Biochemist: How does a small helical protein grip a surface where greasy side chains lie among charged ones? It has to bury the former without stranding the latter. Our target is a putative pre-16S rRNA nuclease from Alphaproteobacteria.

Target sequence: MPVTLEDIAKLKSLNKALLALDLGGKRIGVAASDRTWMIASTLEVIQHEKFTLSAKRVKDLYDEKKSCAIVVGLPLNMDGTKGPRAQSAADFVRNFEELYPDIPIVLWDERLSTVAVETILVEADLSRKRRKEVIDKVAANYILQGFLDRMENVCRSTKPL

Starting 79-residue minibinder: SLLARFLARLESEEDEENFLIMAIMAYLRSKENIRVVFEKVYKYYRAAKEDARLRGLSPEEREEYENRYVYEKRRRERQ

The two are predicted to dock like this:
């Protein structure tokens, strides 16, 4: 079962990174934070073919970055309803939690308009393949940075006076 | 082609990609026009790379250091 924002806030004292996933049908974007939860940085785009291979790669990156939790972006429709991608993401999260039950997962509703990003990358003369890779990396980073900004407020509110 | 000119000044496709990600992230979080944002991020990215080199950081350490450097410089400007 995914945890709450407040549950994640309790982990800040561990001085460990957060990992974020942008779950796509064919690709998984991965970003990581620094230990102080200030800045998100892009790590990798995983080519997603089979759950077990993708989950293992996520686990390896999680361990390599010395992470304490995973933020998973919710791919909701613009009206806030769950579409096929949201259901696929829920399946991935459930299977991941079964495989690695000690890793906390929090869901984050942060949506990015890729049209603006695509326009920029076309102007920069990137190939279609490179544009897709950059967009996926930006999306994962955007999810995580939005979460980190939110956590800054949550952690301040829970601090003892 | 203006954006392409910024990329042409960088030493590798990896540097181009890192700069693009940082600049796009900065643009998405700013109300400034894209040219102003890209020029500022480029300036800070170049400074960050030089500072990381002088500190002798490993390739793995450089990317995080450069991202933090640019982020902190941009954050201070928005005050």
């Amino acid at each position: 079962m995914p945890v709450t924002l407040e549950d994640i806030a309790k982990l800040k004292s561990l001085n460990k990174a957060l990992l974020a996933l942008d779950l796509g049908g064919k690709r998984i974007g991965v970003a990581a934070s620094d230990r102080t939860w200030m800045i998100a940085s892009t790590l990798e785009v995983i080519q997603h073919e089979k759950f077990t291979l993708s989950a293992k790669r996520v686990k390896d990156l999680y361990d390599e970055k010395k992470s304490c939790a995973i933020v998973v972006g919710l791919p909701l429709n613009m009206d806030g309803t769950k579409g096929p991608r949201a259901q696929s993401a829920a399946d991935f999260v459930r299977n991941f939690e079964e495989l690695y039950p000690d890793i906390p997962i929090v869901l984050w509703d942060e949506r990015l308009s890729t049209v603006a990003v695509e326009t920029i990358l076309v102007e920069a003369d990137l190939s279609r393949k490179r544009r897709k890779e950059v967009i996926d990396k930006v999306a994962a980073n955007y999810i995580l940075q939005g979460f980190l900004d939110r956590m800054e407020n949550v952690c301040r509110s829970t601090k003892p006076l | 082609s203006l954006l392409a000119r910024f990329l042409a000044r960088l030493e590798s496709e990896e540097d181009e990609e890192n700069f693009l990600i940082m600049a796009i992230m900065a643009y998405l979080r700013s109300k400034e026009n894209i040219r102003v944002v890209f020029e500022k991020v480029y300036k800070y990215y170049r400074a960050a790379k030089e500072d990381a080199r002088l500190r002798g950081l490993s390739p793995e350490e450089r990317e995080e250091y450069e991202n933090r450097y640019v982020y902190e410089k941009r954050r201070r400007e928005r005050q």

Structural biologist: Every structure and outcome here is a computed prediction, untested by experiment. The binder's second helix lies against a helical face of the target, helped by its first and third, while its fourth reaches a neighboring strand and loop. Substitutions are always in the binder, and residues numbered above 100 always belong to the target. Each variant is compared with the reference, the best design so far.

Biochemist: Do serine in place of Ile21 and glutamine in place of Asn67 push affinity up or down?

Structural biologist: Down, by prediction. Ile21, on the second helix, rests against the target's Lys137 and Val138, which the small, polar serine only grazes. Gln67, on the fourth, keeps the hydrogen bond to target Ser41, so lost nonpolar contact is the likelier cause.

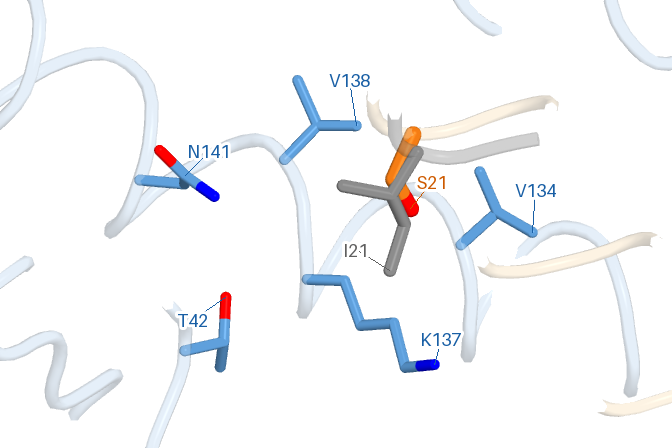
Serine in place of Ile21 near target Val134, Lys137 and Val138, with the old side chain gray, the new one orange and target residues blue. The close-ups each come from a single predicted structure, whose polar contacts are dashed; only those that persist from model to model count as bonds in the text.

Biochemist: What do valine in place of Ile21 and aspartate in place of Glu60 do to binding?

Structural biologist: They are predicted to strengthen it, and this becomes the reference. Valine retains isoleucine's contacts with one carbon fewer, and the binder's Glu17 gains a salt bridge to Arg130. Position 60, on the fourth helix, has no lasting target contact either way. Valine may fit better, but the two substitutions aren't separated.

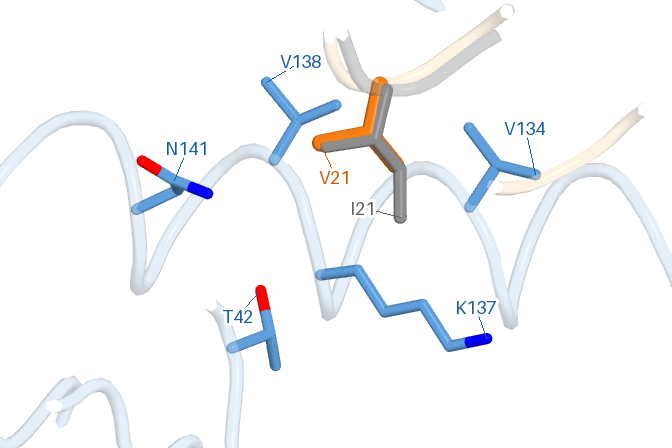
Valine in place of Ile21, near target Lys137 and Val138.

Biochemist: I'm thinking about leucine in place of Glu17 and isoleucine in place of Tyr71. Worth it?

Structural biologist: Probably not; binding is predicted to fall. Leucine still lies against the target, but cannot form glutamate's salt bridges to Arg130 and Lys137. On the fourth helix, Tyr71 covers target Met38 and Ile39, whereas isoleucine reaches only Ile39. Either loss could matter.

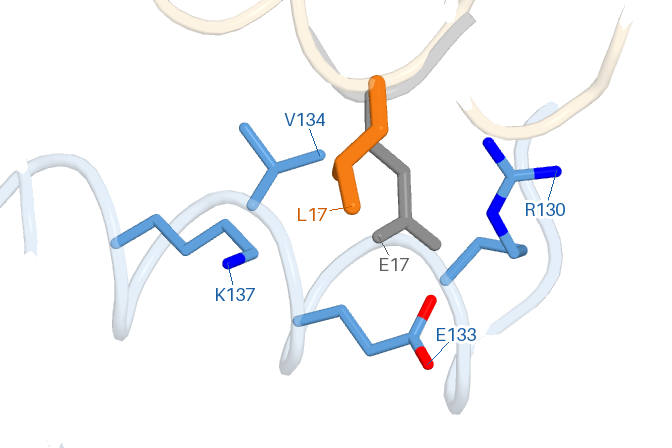
Leucine in place of Glu17, near target Arg130, Glu133, Val134 and Lys137.

Biochemist: Rate valine in place of Ile24 with methionine in place of Leu28.

Structural biologist: Harmful to predicted binding. Ile24, midway along the second helix, meets a hydrophobic cluster of Val117, Ile120, Leu121 and Val138. The shorter valine loses Ile120 and Leu121. Methionine adds Leu112 and Val117 to leucine's contact with Tyr142, but the pair still does worse.

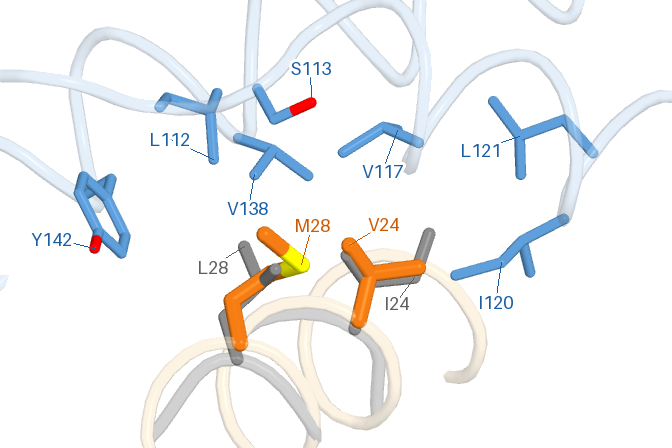
Valine in place of Ile24 and methionine in place of Leu28, near target Val117, Ile120, Leu121 and Tyr142.

Biochemist: Does phenylalanine in place of Met25, with glutamine in place of Glu72, improve binding?

Structural biologist: No, a large regression is predicted. Flexible Met25 lies along Asn141, Tyr142 and Gln145. The rigid ring trades Asn141 for Gly146, and the binder's Glu17 loses its bridge to Arg130. Gln72 still touches target Met38, so I suspect the ring unsettles the second helix.

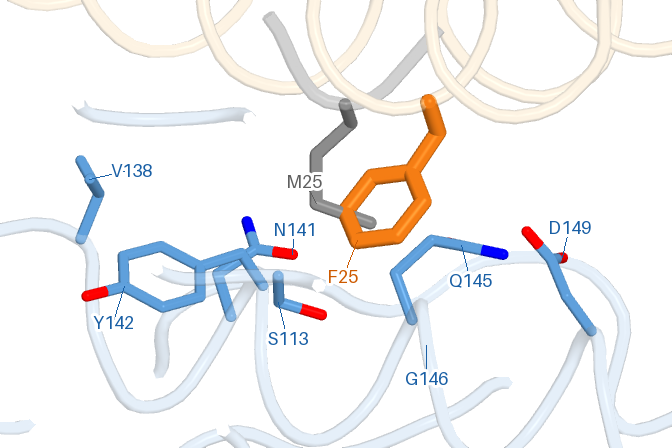
Phenylalanine in place of Met25, near target Asn141, Tyr142, Gln145 and Gly146.

Biochemist: Which way does affinity go with glutamate in place of Ser1 and arginine in place of Val21?

Structural biologist: Sharply down, in the prediction. The binder's first residue still hydrogen bonds to the backbone of Glu123, now through its own backbone. Arginine keeps valine's neighbors but brings a positive charge close to Lys137, and that repulsion is a plausible cause.

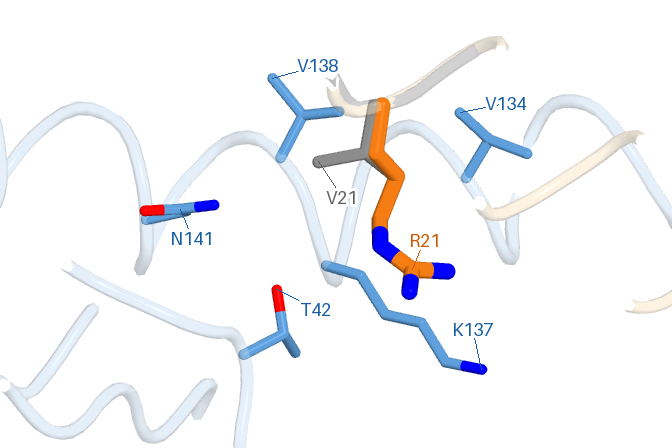
Arginine in place of Val21, near target Lys137 and Val138.

Biochemist: What happens with asparagine in place of Glu13 and methionine in place of Ile24?

Structural biologist: Modelled binding weakens, though the contacts don't show why. Asn13 touches Arg130 as glutamate does, and methionine reaches the same hydrophobic cluster as isoleucine. Losing a negative charge near the arginine might cost something, as might immobilizing a more flexible side chain.

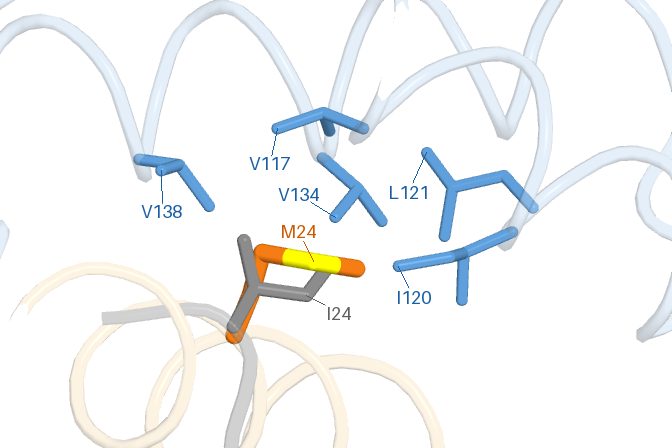
Methionine in place of Ile24, near target Val117, Ile120, Leu121 and Val138.

Biochemist: Are glutamate in place of Ala4 and glycine in place of Ile34 worth having?

Structural biologist: Probably not; predicted binding falls steeply. The variant has no reliable docked position, so I can only reason from the old contacts. Ala4, on the first helix, touches Asp125, which could repel a glutamate. The binder's Ile34 covers Ile120, and glycine would remove that cover and could loosen the third helix.

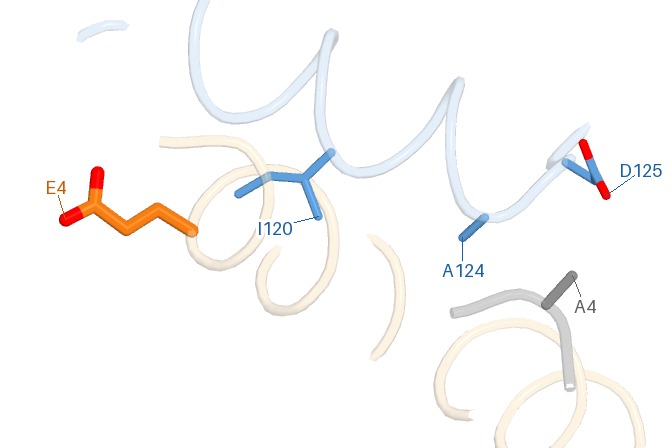
Glutamate in place of Ala4, with the variant laid onto the reference's pose, near target Ala124 and Asp125.

Biochemist: How would you rate tyrosine in place of Val21 with asparagine in place of Glu64?

Structural biologist: Very harmful, by prediction. Tyrosine adds hydrogen bonds to target Thr42 and Asn141, but the binder's Glu17 loses its bridge to Lys137. Asn64 removes a like-charge approach to target Asp34 and just brushes target Ser41. The ring may be too bulky here despite its new bonds.

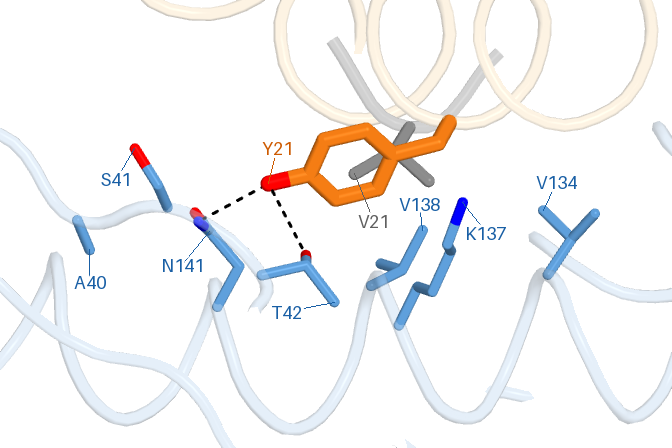
Tyrosine in place of Val21, near target Thr42, Lys137, Val138 and Asn141.

Biochemist: Is isoleucine in place of Leu3, with arginine in place of Glu63, an improvement?

Structural biologist: Yes, a predicted improvement, and the new reference. On the first helix, Ile3 keeps leucine's contact with Ala124 but leaves Glu123. On the fourth, Glu63 has no consistent partner, while arginine just reaches target Thr42 and Leu43. These modest changes don't clearly explain the gain.

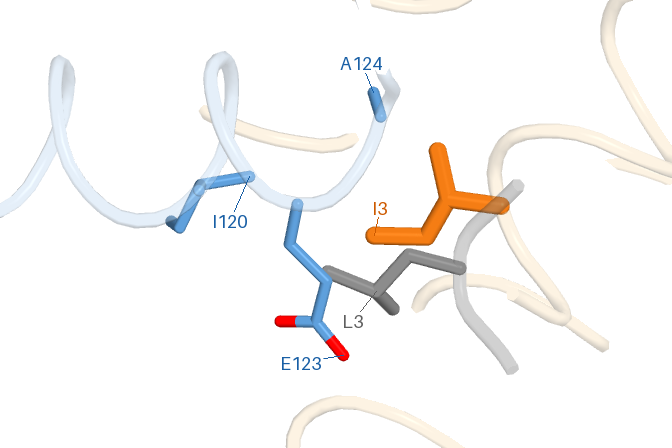
Isoleucine in place of Leu3, near target Glu123 and Ala124.

Biochemist: Would phenylalanine in place of Leu20 and glutamine in place of Arg29 raise or lower affinity?

Structural biologist: Lower it greatly, the prediction says. Leu20 nestles against Leu121, Leu126 and Val134. Phenylalanine exchanges Val134 for Ala124, and the binder's Ile24 and Phe38 both lose Ile120, as though the ring pries them away. Glutamine also gives up Arg29's salt bridge to Asp149, so the blame may be shared.

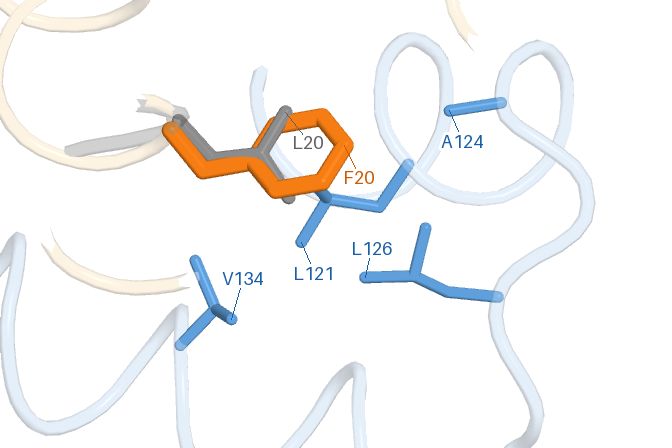
Phenylalanine in place of Leu20, near target Leu121, Ala124, Leu126 and Val134.

Biochemist: What do tryptophan in place of Glu13 and isoleucine in place of Val21 do?

Structural biologist: Nothing notable; predicted binding holds steady, and the reference stays. Tryptophan spreads beyond Arg130 onto Leu126 and Val134, while isoleucine keeps valine's partners. However, the binder's Glu16 and Glu17 both lose their bridges to Arg130, perhaps cancelling the added packing.

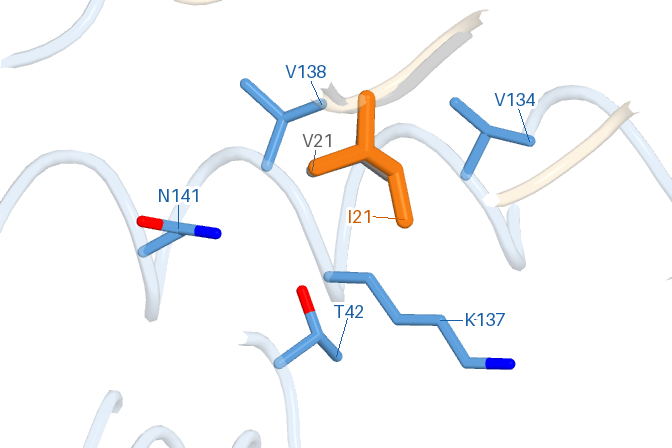
Isoleucine in place of Val21, near target Lys137 and Val138.

Biochemist: Is it worth putting glutamate in place of Leu7 and glutamate in place of Arg63?

Structural biologist: Probably not; binding is expected to drop. Leu7, on the first helix, skims Ala124 and Leu126. Glutamate skims only Leu126, and the binder's Leu20 loses Leu121, so a charge may disturb this nonpolar edge. Glu63 also gives up arginine's light touch on target Leu43.

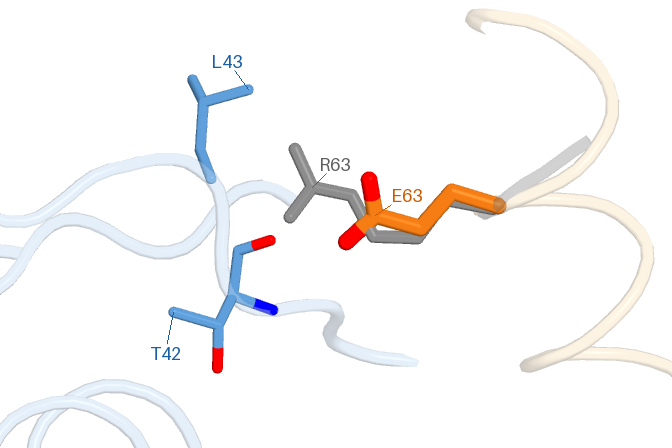
Glutamate in place of Arg63, near target Thr42 and Leu43.

Biochemist: Rate aspartate in place of Glu17 with proline in place of Glu72.

Structural biologist: Most likely harmful to modelled binding. Aspartate keeps both salt bridges, though it no longer reaches Val134. Proline loses glutamate's faint contact with target Met38, and the binder's neighboring Tyr71 loses Met38 too. Lacking a backbone amide hydrogen, proline may distort the fourth helix.

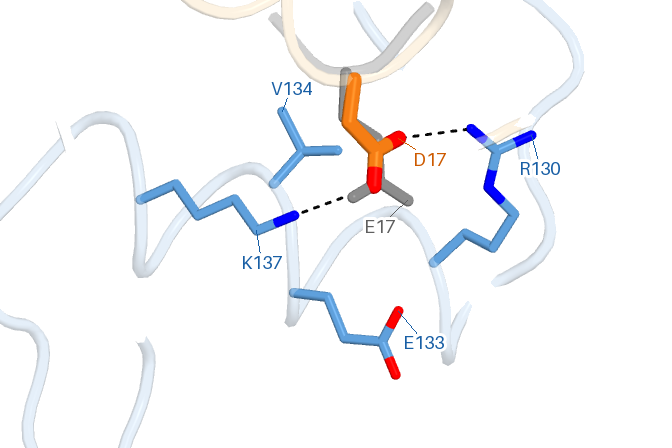
Aspartate in place of Glu17, near target Arg130, Val134 and Lys137.

Biochemist: Does the variant with lysine in place of Leu20 and leucine in place of Phe38 bind better?

Structural biologist: No, it is predicted to bind far worse. Lysine abandons leucine's hydrophobic contacts and puts a positive charge near Arg130, which loses its bridge to the binder's Glu16. On the third helix, Leu38 no longer holds Ile120 as phenylalanine does. Both substitutions strip away nonpolar contact.

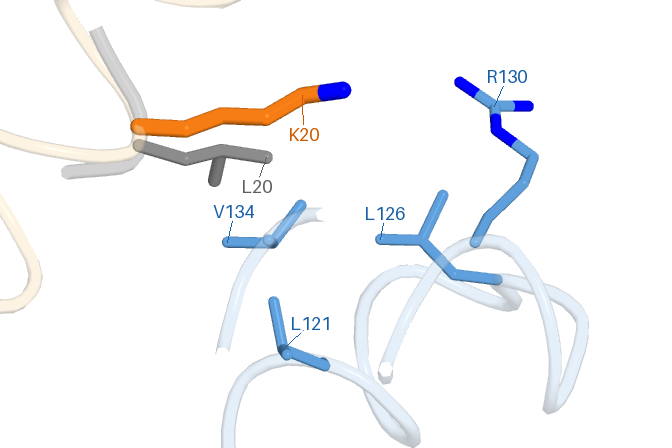
Lysine in place of Leu20, near target Leu121, Leu126, Arg130 and Val134.

Biochemist: Up or down with methionine in place of Glu13 and methionine in place of Leu28?

Structural biologist: Far down, as computed. Met13 still touches Arg130, without the complementary charge. Met28 leaves Tyr142 for Ser113 and Ala116, while the binder's Val21 loses Lys137 and its Ile24 loses Val138. That suggests a shifted second helix, though either methionine could be responsible.

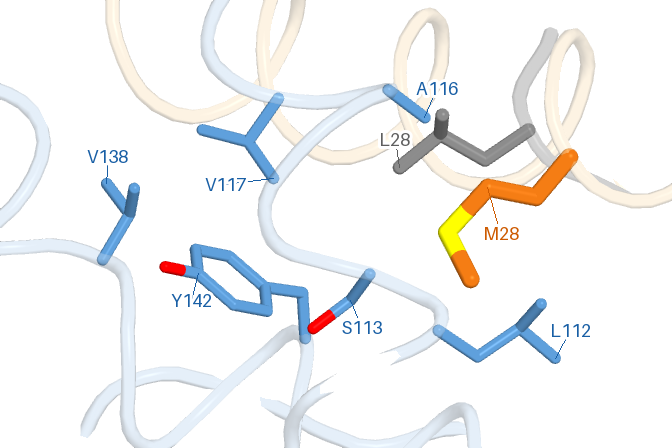
Methionine in place of Leu28, near target Ser113, Ala116 and Tyr142.

Biochemist: What do aspartate in place of Glu17 and tyrosine in place of Asn67 do to binding?

Structural biologist: They strengthen predicted binding, and both are carried forward. Aspartate again preserves the bridges to Arg130 and Lys137. Asn67 touches target Ile39 and hydrogen bonds to target Ser41 and the Ala40 backbone; tyrosine instead lies over target Ser41 and Thr42, hydrogen bonding to the latter. Since aspartate also appears in a weaker variant, tyrosine is the likelier contributor, but neither is tested alone.

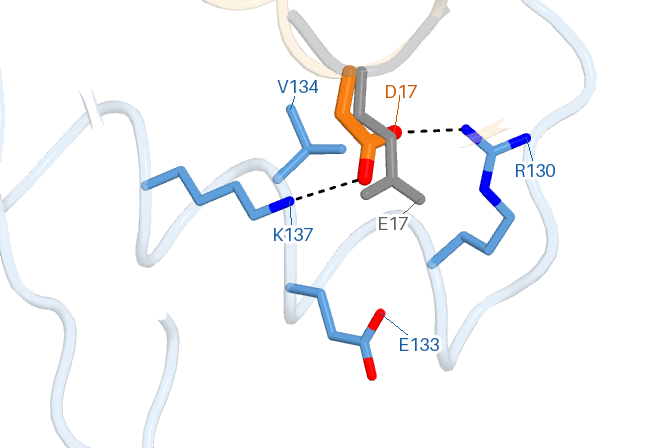
Aspartate in place of Glu17, near target Arg130, Glu133 and Lys137.

Biochemist: Which design comes out best overall?

Structural biologist: That last one, with a confidently modelled interface and predicted binding far better than the start's. It carries Ile3, Asp17, Val21, Asp60, Arg63 and Tyr67.

Final sequence: SLIARFLARLESEEDEDNFLVMAIMAYLRSKENIRVVFEKVYKYYRAAKEDARLRGLSPDERREYEYRYVYEKRRRERQ

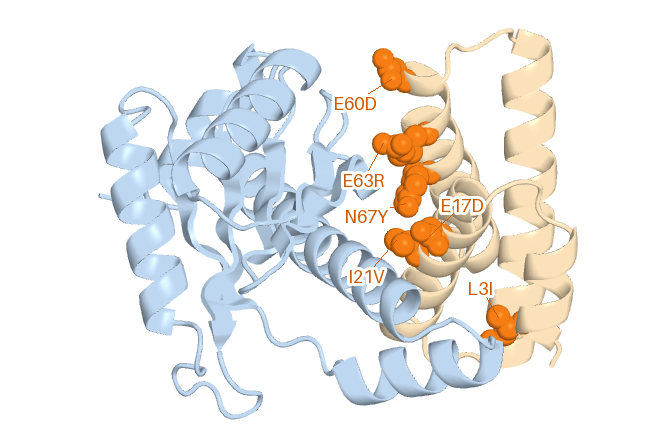
The final complex, with the target pale blue, the binder pale orange and side chains that differ from the start as orange spheres.

Biochemist: So what does this target want from a binder?

Structural biologist: The predictions favor a closely fitted nonpolar face on the second helix. Binder Leu20 and Ile24 cover the patch around Leu121, Met25 and Leu28 meet Tyr142, and position 21 suits a compact branched residue such as valine. The binder's Tyr27, Ile34 and Phe38 enclose Ile120.

Around that core, they favor complementary charges: binder acids at 16 and 17 for Arg130 and Lys137, and Arg29 for Asp149. On the fourth helix, Tyr67 and Arg63 offer hydrogen bonds to the target's strand around Thr42, Arg68 pairs with target Asp34, and Tyr71 covers target Met38 and Ile39.

With the caution that substitutions come in pairs, the predictions argue against rings or positive charges at binder positions 20 and 21, a ring at 25, methionine at 24 or 28, a shorter side chain at 24, and glycine or proline in the contacting helices.